The target is a carrier domain-containing protein from an unclassified Micromonospora.

Target sequence: MNTEKHEQLGDPVTTNEPVREPGTVVRDVVAAAWRDALRVERVGDDDNFFRLGGDSLTAARLAAALRTALDVRVPMSAVFEHPTVAELAAALRAEHGPALDETAEQYLTVLGYSDADTASILGRLE

Starting binder sequence: MSLSEKIYDFRRTFSMFLEFMEYAVKEVEENGASKEELIEILYEFADMISFLERKLEEIKEAAKQ

All structures and binding outcomes described here come from computation, and none has been measured.

The first round changes binder Arg12 to Phe and Met16 to Gln, both in helix 1. Arg12 has no steady partner, while Met16 lies against target Phe50, Asp55 and Phe80 and hydrogen-bonds to Ser56 through its backbone. Predicted affinity increases greatly, and this becomes the working design. Phe12 packs on target Phe50, and Gln16 adds a hydrogen bond to the Ser56 backbone. Either the aromatic pairing or the polar bond could account for the gain.

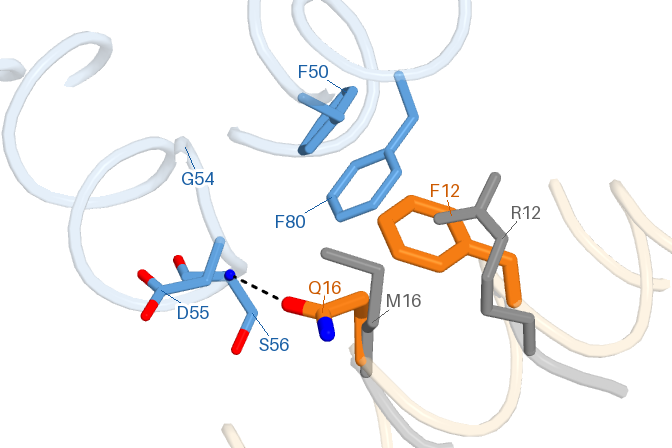
Met16 to Gln and Arg12 to Phe near target Phe50, Asp55, Ser56 and Phe80, with old side chains gray, new ones orange and target residues blue. Only one of the repeated predictions is pictured each time, with dashes for its possible hydrogen bonds; the text follows the consensus of the predictions, so the two can differ.

Next come Phe12 to Asn and, in helix 2, Arg54 to Asn. The old residues pack on target Phe50 and form a salt bridge with target Glu81, respectively. The variant scores below the working design. Neither Asn finds a lasting partner, so either lost contact may be responsible.

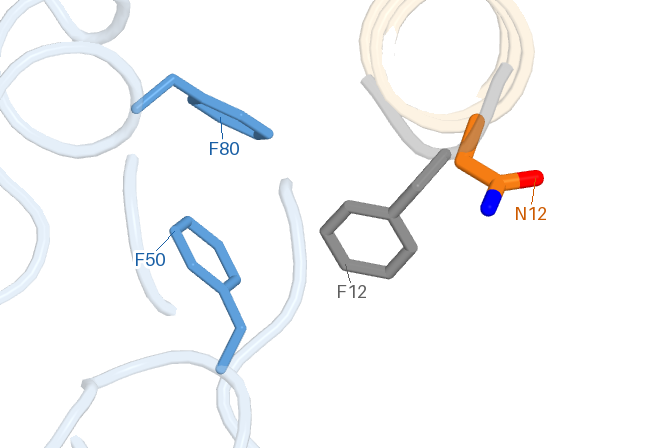
Phe12 to Asn, with target Phe50 and Phe80.

Binder Tyr23 rests on target Leu57, and Asp47 touches target Pro75 and hydrogen-bonds to Ser77. With Tyr23 to Leu and Asp47 to Ile, the modelled interaction gets much weaker. The binder can no longer be placed reliably. Ile cannot accept the serine's hydrogen bond, a plausible cause, though removing the ring at 23 may also contribute.

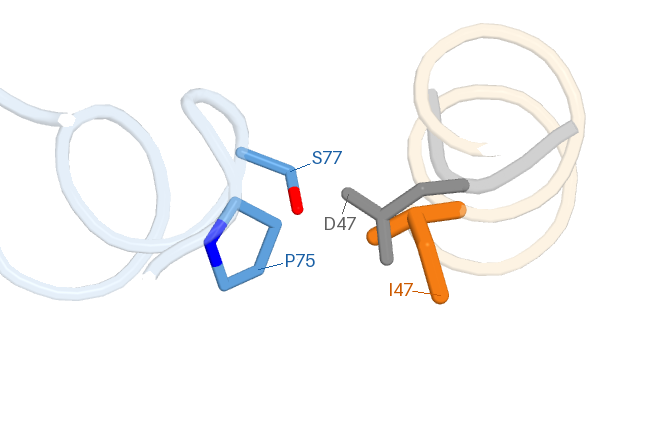
Asp47 to Ile, with target Pro75 and Ser77.

Round four makes a single mutation, Phe20 to Leu, at a binder position that covers target Ala60 and Met76. Predicted affinity decreases. Leu20 keeps Met76 but loses Ala60, suggesting that this hydrophobic patch needs the reach of a ring.

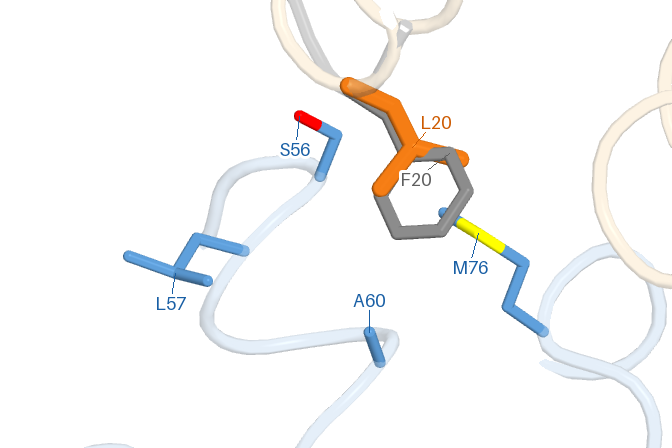
Phe20 to Leu, with target Ser56, Leu57, Ala60 and Met76.

Phe12 to Leu and Tyr23 to Phe alter the binder's contacts with target Phe50 and Leu57, respectively. The pair scores below the working design. Phe23 still meets Leu57, whereas Leu12 has no steady contact. Hydrophobicity alone seems insufficient at 12, although the missing hydroxyl at 23 cannot be excluded as a cause.

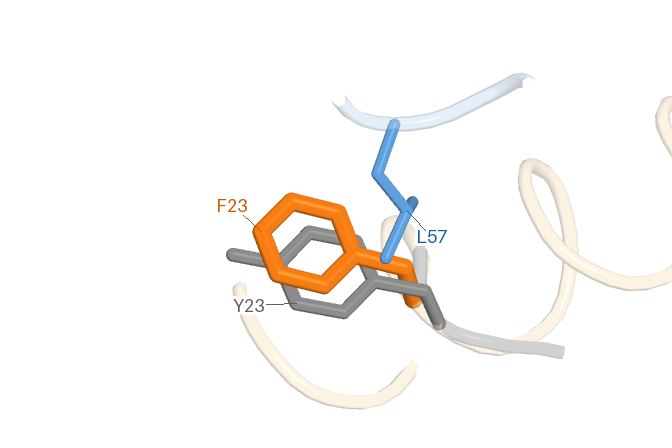
Tyr23 to Phe, with target Leu57.

The sixth round combines Phe12 to Gly with Glu40 to Met, replacing the ring on target Phe50 and an acid in helix 2 that here pairs with target Arg73. The modelled interaction gets weaker. Gly12 touches nothing consistently, and Met40 only grazes target Arg67. Lost packing, a lost salt bridge and glycine's poor helix propensity could all play a part.

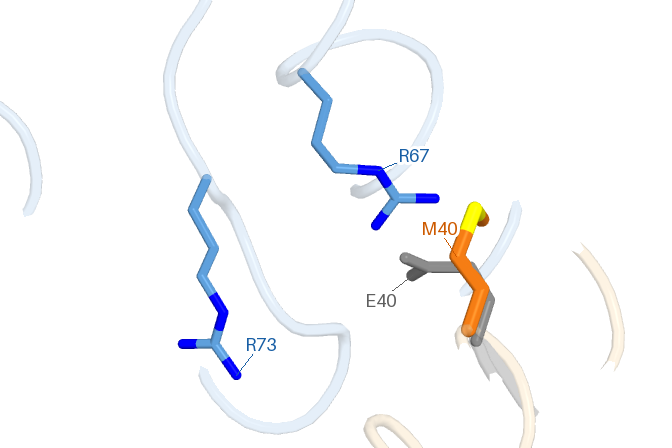
Glu40 to Met, with target Arg67 and Arg73.

In helix 2, Met48 packs against target Met76, Ser77 and Phe80, and Phe51 against target Ser77, Phe80 and Glu81. Met48 to Lys with Phe51 to Thr brings a large decrease in predicted affinity. No dependable binding arrangement emerges. Placing a charge on a hydrophobic surface while shrinking the neighbouring side chain probably dismantles this part of the interface.

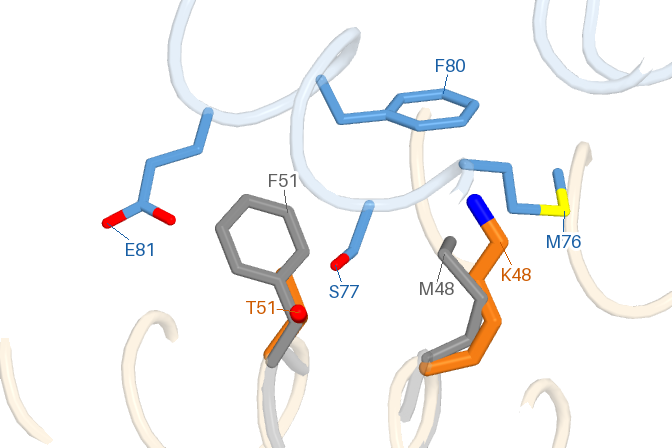
Met48 to Lys and Phe51 to Thr laid onto the earlier pose, with target Met76, Ser77, Phe80 and Glu81.

Met1 to Pro and Tyr43 to Trp involve two binder residues without steady target contacts, one at the chain's start and one in helix 2. The variant scores above the working design and replaces it. Pro1 stays off the interface, while Trp43 reaches target Arg73. A broad indole suits packing against arginine, making Trp43 the likelier contributor.

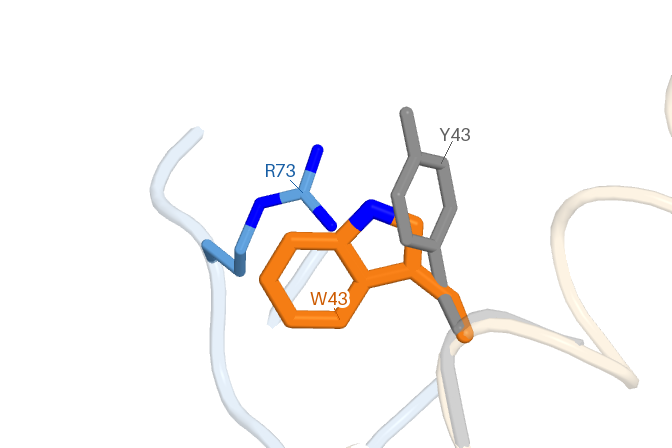
Tyr43 to Trp beside target Arg73, with the old binder laid onto the new pose.

Round nine tries Thr13 to Asn and Gln16 to Asn. Both old residues touch target Phe80, and Gln16 also engages target Asp55 and Ser56. The modelled interaction becomes far weaker. Asn13 barely reaches Phe80, and Asn16 keeps the Ser56 hydrogen bonds but loses Asp55. Retaining an amide is apparently not enough when the packing around it thins.

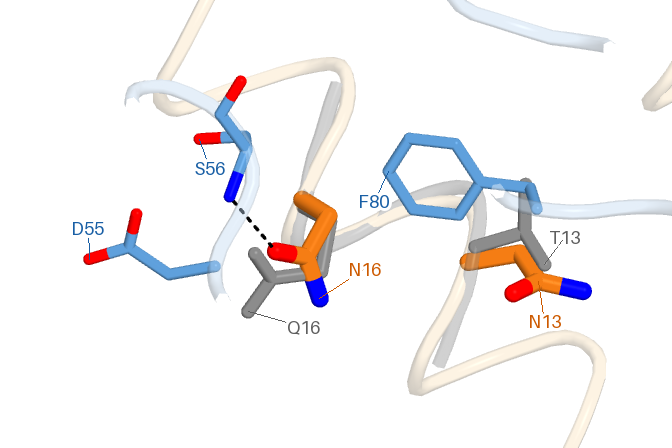
Gln16 to Asn and Thr13 to Asn, with target Asp55, Ser56 and Phe80.

Binder Glu19 and Glu40 only brush target Ser56 and Arg67, respectively. On changing Glu19 to Val and Glu40 to Lys, predicted affinity decreases. Val19 remains marginal, Lys40 has no partner, and Trp43 loses target Arg73. A positive charge near the target's arginines may be unfavourable.

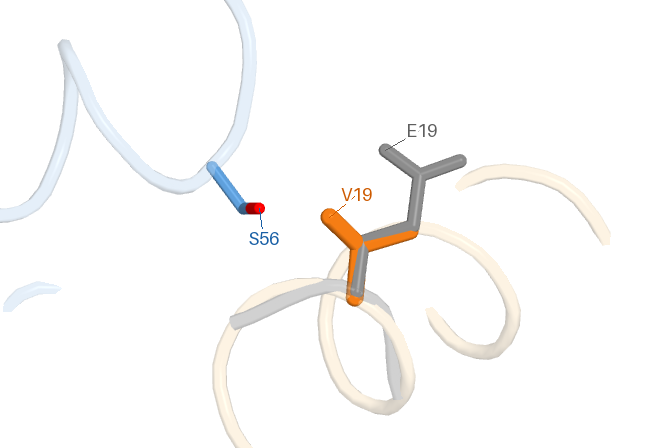
Glu19 to Val, with target Ser56.

Glu40 to Ile is then paired with Arg54 to Asn, where the old residues make only glancing contact with target Arg67 and Glu81. The variant scores level with the working design, which is retained. Ile40 still skims Arg67, and Asn54 has no steady contact. Neither old charge seems essential here, which points to Phe12 as the more important loss in round two.

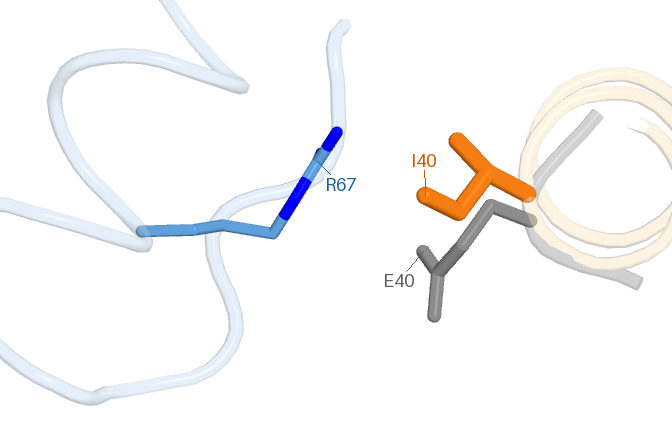
Glu40 to Ile, with target Arg67.

The twelfth round changes Glu37 to Phe, at a binder position with no steady contact, and Phe51 to Tyr, against target Ser77, Phe80 and Glu81. Predicted affinity is essentially unchanged, and neither mutation is kept. Phe37 finds no partner. Tyr51 preserves the packing and adds a hydrogen bond to the Glu81 backbone, which may merely repay the cost of taking its hydroxyl out of water.

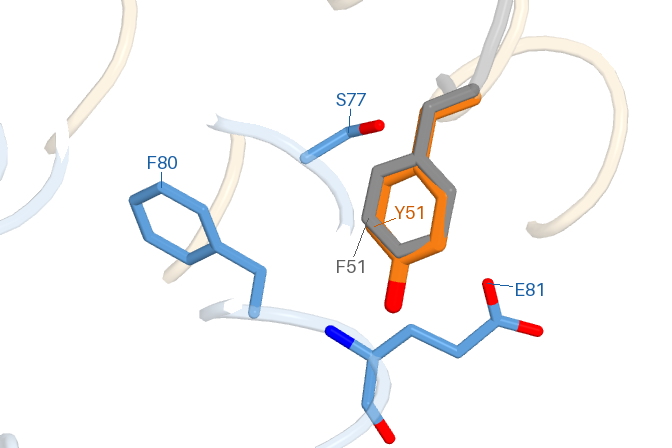
Phe51 to Tyr, with target Ser77, Phe80 and Glu81.

Phe20 to Leu returns, now with Glu44 to Ile. Phe20 covers target Ala60 and Met76, while Glu44 pairs with target Arg67, packs on Met76 and hydrogen-bonds to its backbone. The modelled interaction gets weaker. Leu20 touches Ser56, Leu57 and Met76 but again misses Ala60, and Ile44 hardly meets Met76. Since Leu20 was unfavourable alone, the share due to Ile44 is unclear.

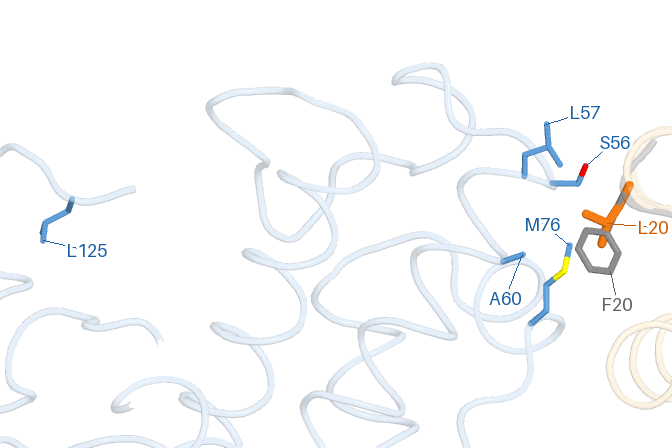
Phe20 to Leu, with target Ser56, Leu57, Ala60, Met76 and Leu125.

Tyr23 to Trp enlarges the ring on target Leu57, and Glu44 to Leu replaces the acid that engages target Arg67 and Met76. Predicted affinity holds about steady, so the working design stands. Trp23 keeps Leu57 and adds Ile121, Arg124 and Leu125 near the target's C-terminus. Leu44 shifts to target Leu122, and binder Glu27 pairs with Arg124. These contacts may only offset those Glu44 gave up.

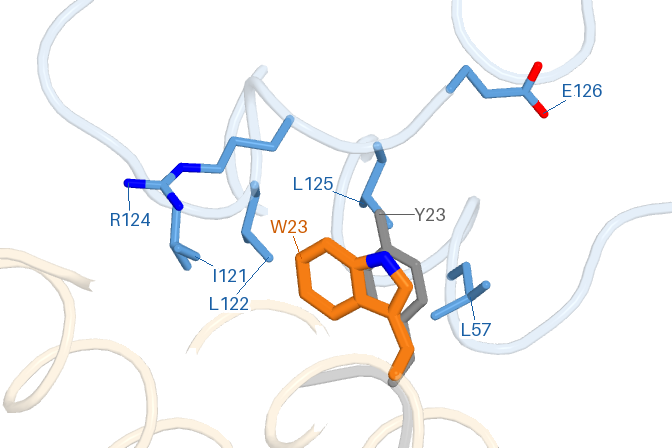
Tyr23 to Trp, with target Leu57, Ile121, Leu122, Arg124 and Leu125.

Round fifteen changes only Glu19 to Phe, in helix 1, where the acid grazes target Ser56. The modelled interaction gets stronger, and the mutation is carried forward. Phe19 packs on target Leu57, and binder Gln16 gains a further hydrogen bond to Ser56. The ring probably buries hydrophobic surface that neither Glu nor the short Val covered.

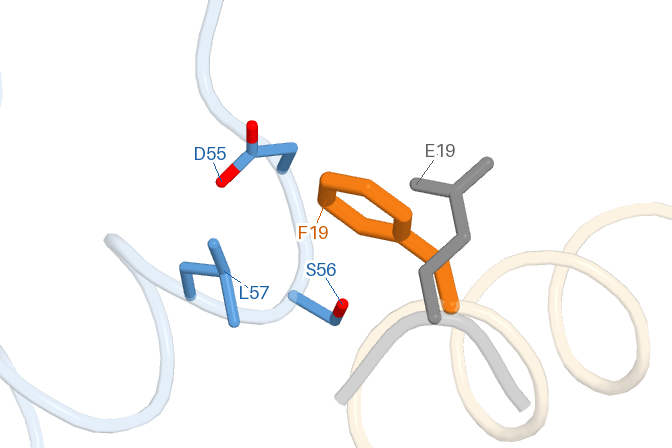
Glu19 to Phe, with target Asp55, Ser56 and Leu57.

Gln16 to Leu and Glu44 to Asp follow. Gln16 packs on target Asp55, Ser56 and Phe80 and hydrogen-bonds to Ser56, while Glu44 holds target Met76 and its backbone. The variant scores far below the working design. Leu16 touches Phe50 and Phe80 but cannot make side-chain hydrogen bonds, and binder Phe12 loses target Phe80. Asp44 trades the Met76 hydrogen bond for a salt bridge with Arg67. Losing the amide at 16 is the likelier cause, though it is not isolated.

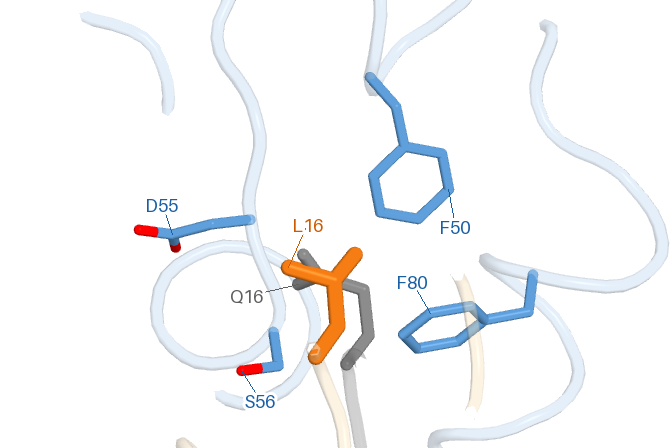
Gln16 to Leu, with target Phe50, Asp55, Ser56 and Phe80.

Another round makes Phe20 to Tyr and Glu44 to Asn. Phe20 packs on target Ala60 and Met76, with a backbone hydrogen bond to Ser56, and Glu44 packs on Met76 and bonds to its backbone. Predicted affinity increases, and both mutations enter the working design. Tyr20 keeps the same contacts, and Asn44 retains only the packing. Binder Asp47 now hydrogen-bonds to the backbones of target Met76 and Ser77, so a smaller, neutral neighbour may let it settle closer.

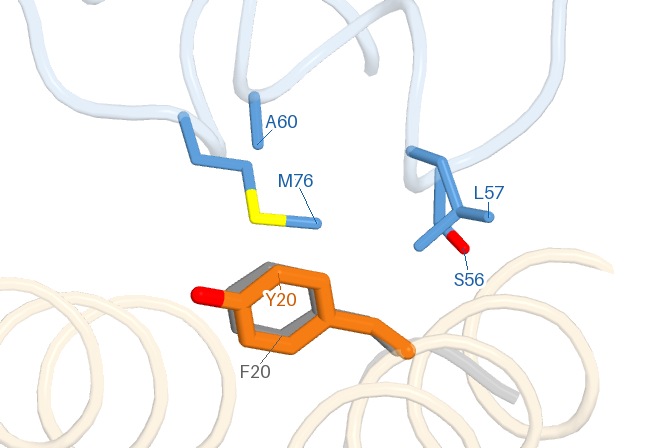
Phe20 to Tyr, with target Ser56, Leu57, Ala60 and Met76.

Binder Phe12 now spans target Phe50 and Phe80, and Glu40 forms a salt bridge with target Arg67. After Phe12 to Gln and Glu40 to Asp, the modelled interaction gets weaker. Neither new residue holds a contact, and binder Thr13 loses Phe80. Gln probably cannot replace the aromatic packing, and Asp may be too short to reach the arginine.

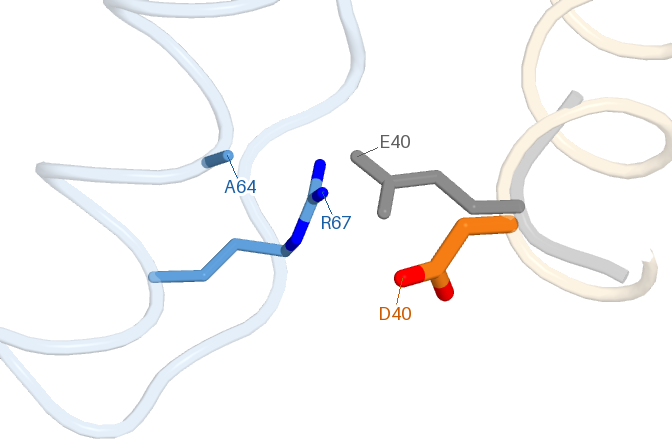
Glu40 to Asp, with target Ala64 and Arg67.

The best design overall comes from round seventeen and scores far above the starting binder, with a confidently predicted interface. It carries Pro1, Phe12, Gln16, Phe19, Tyr20, Trp43 and Asn44.

Final binder sequence: PSLSEKIYDFRFTFSQFLFYMEYAVKEVEENGASKEELIEILWNFADMISFLERKLEEIKEAAKQ

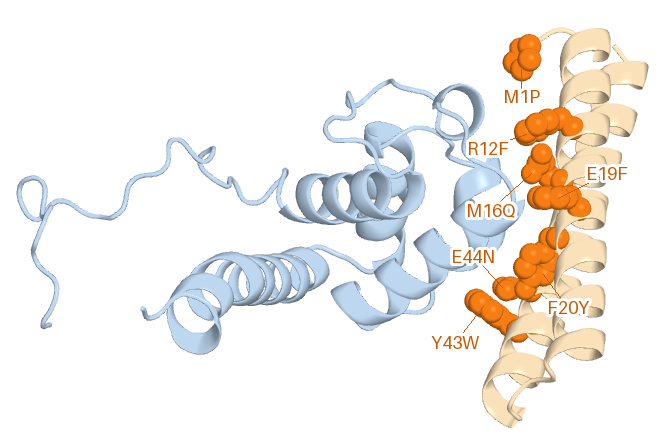
The whole final complex, with the target pale blue, the binder pale orange and side chains that differ from the start as orange spheres.

The predictions favor aromatic packing around a few precisely placed polar groups. On binder helix 1, that means Phe12 against target Phe50 and Phe80, Thr13 on Phe80, and Gln16 hydrogen-bonding to Ser56. Rings at 19 and 23 cover target Leu57, and a ring at 20 spans Ala60 and Met76.

On helix 2, they favor Asp47 bonding to target Ser77 and the adjoining backbone, Met48 on Met76 and Phe80, and Phe or Tyr at 51. Trp43 ends up against target Arg67 and Pro75, and Asn44 on Met76. The charges at binder positions 40 and 54 appear less important.

The clearest mutation to avoid is Leu at 20. Predicted affinity also falls in variants with a non-aromatic residue at 12, Asn at 13, Asn or Leu at 16, Leu at 23, Lys at 40, Ile at 47, Lys at 48 or Thr at 51, although each of these was tried only alongside another mutation.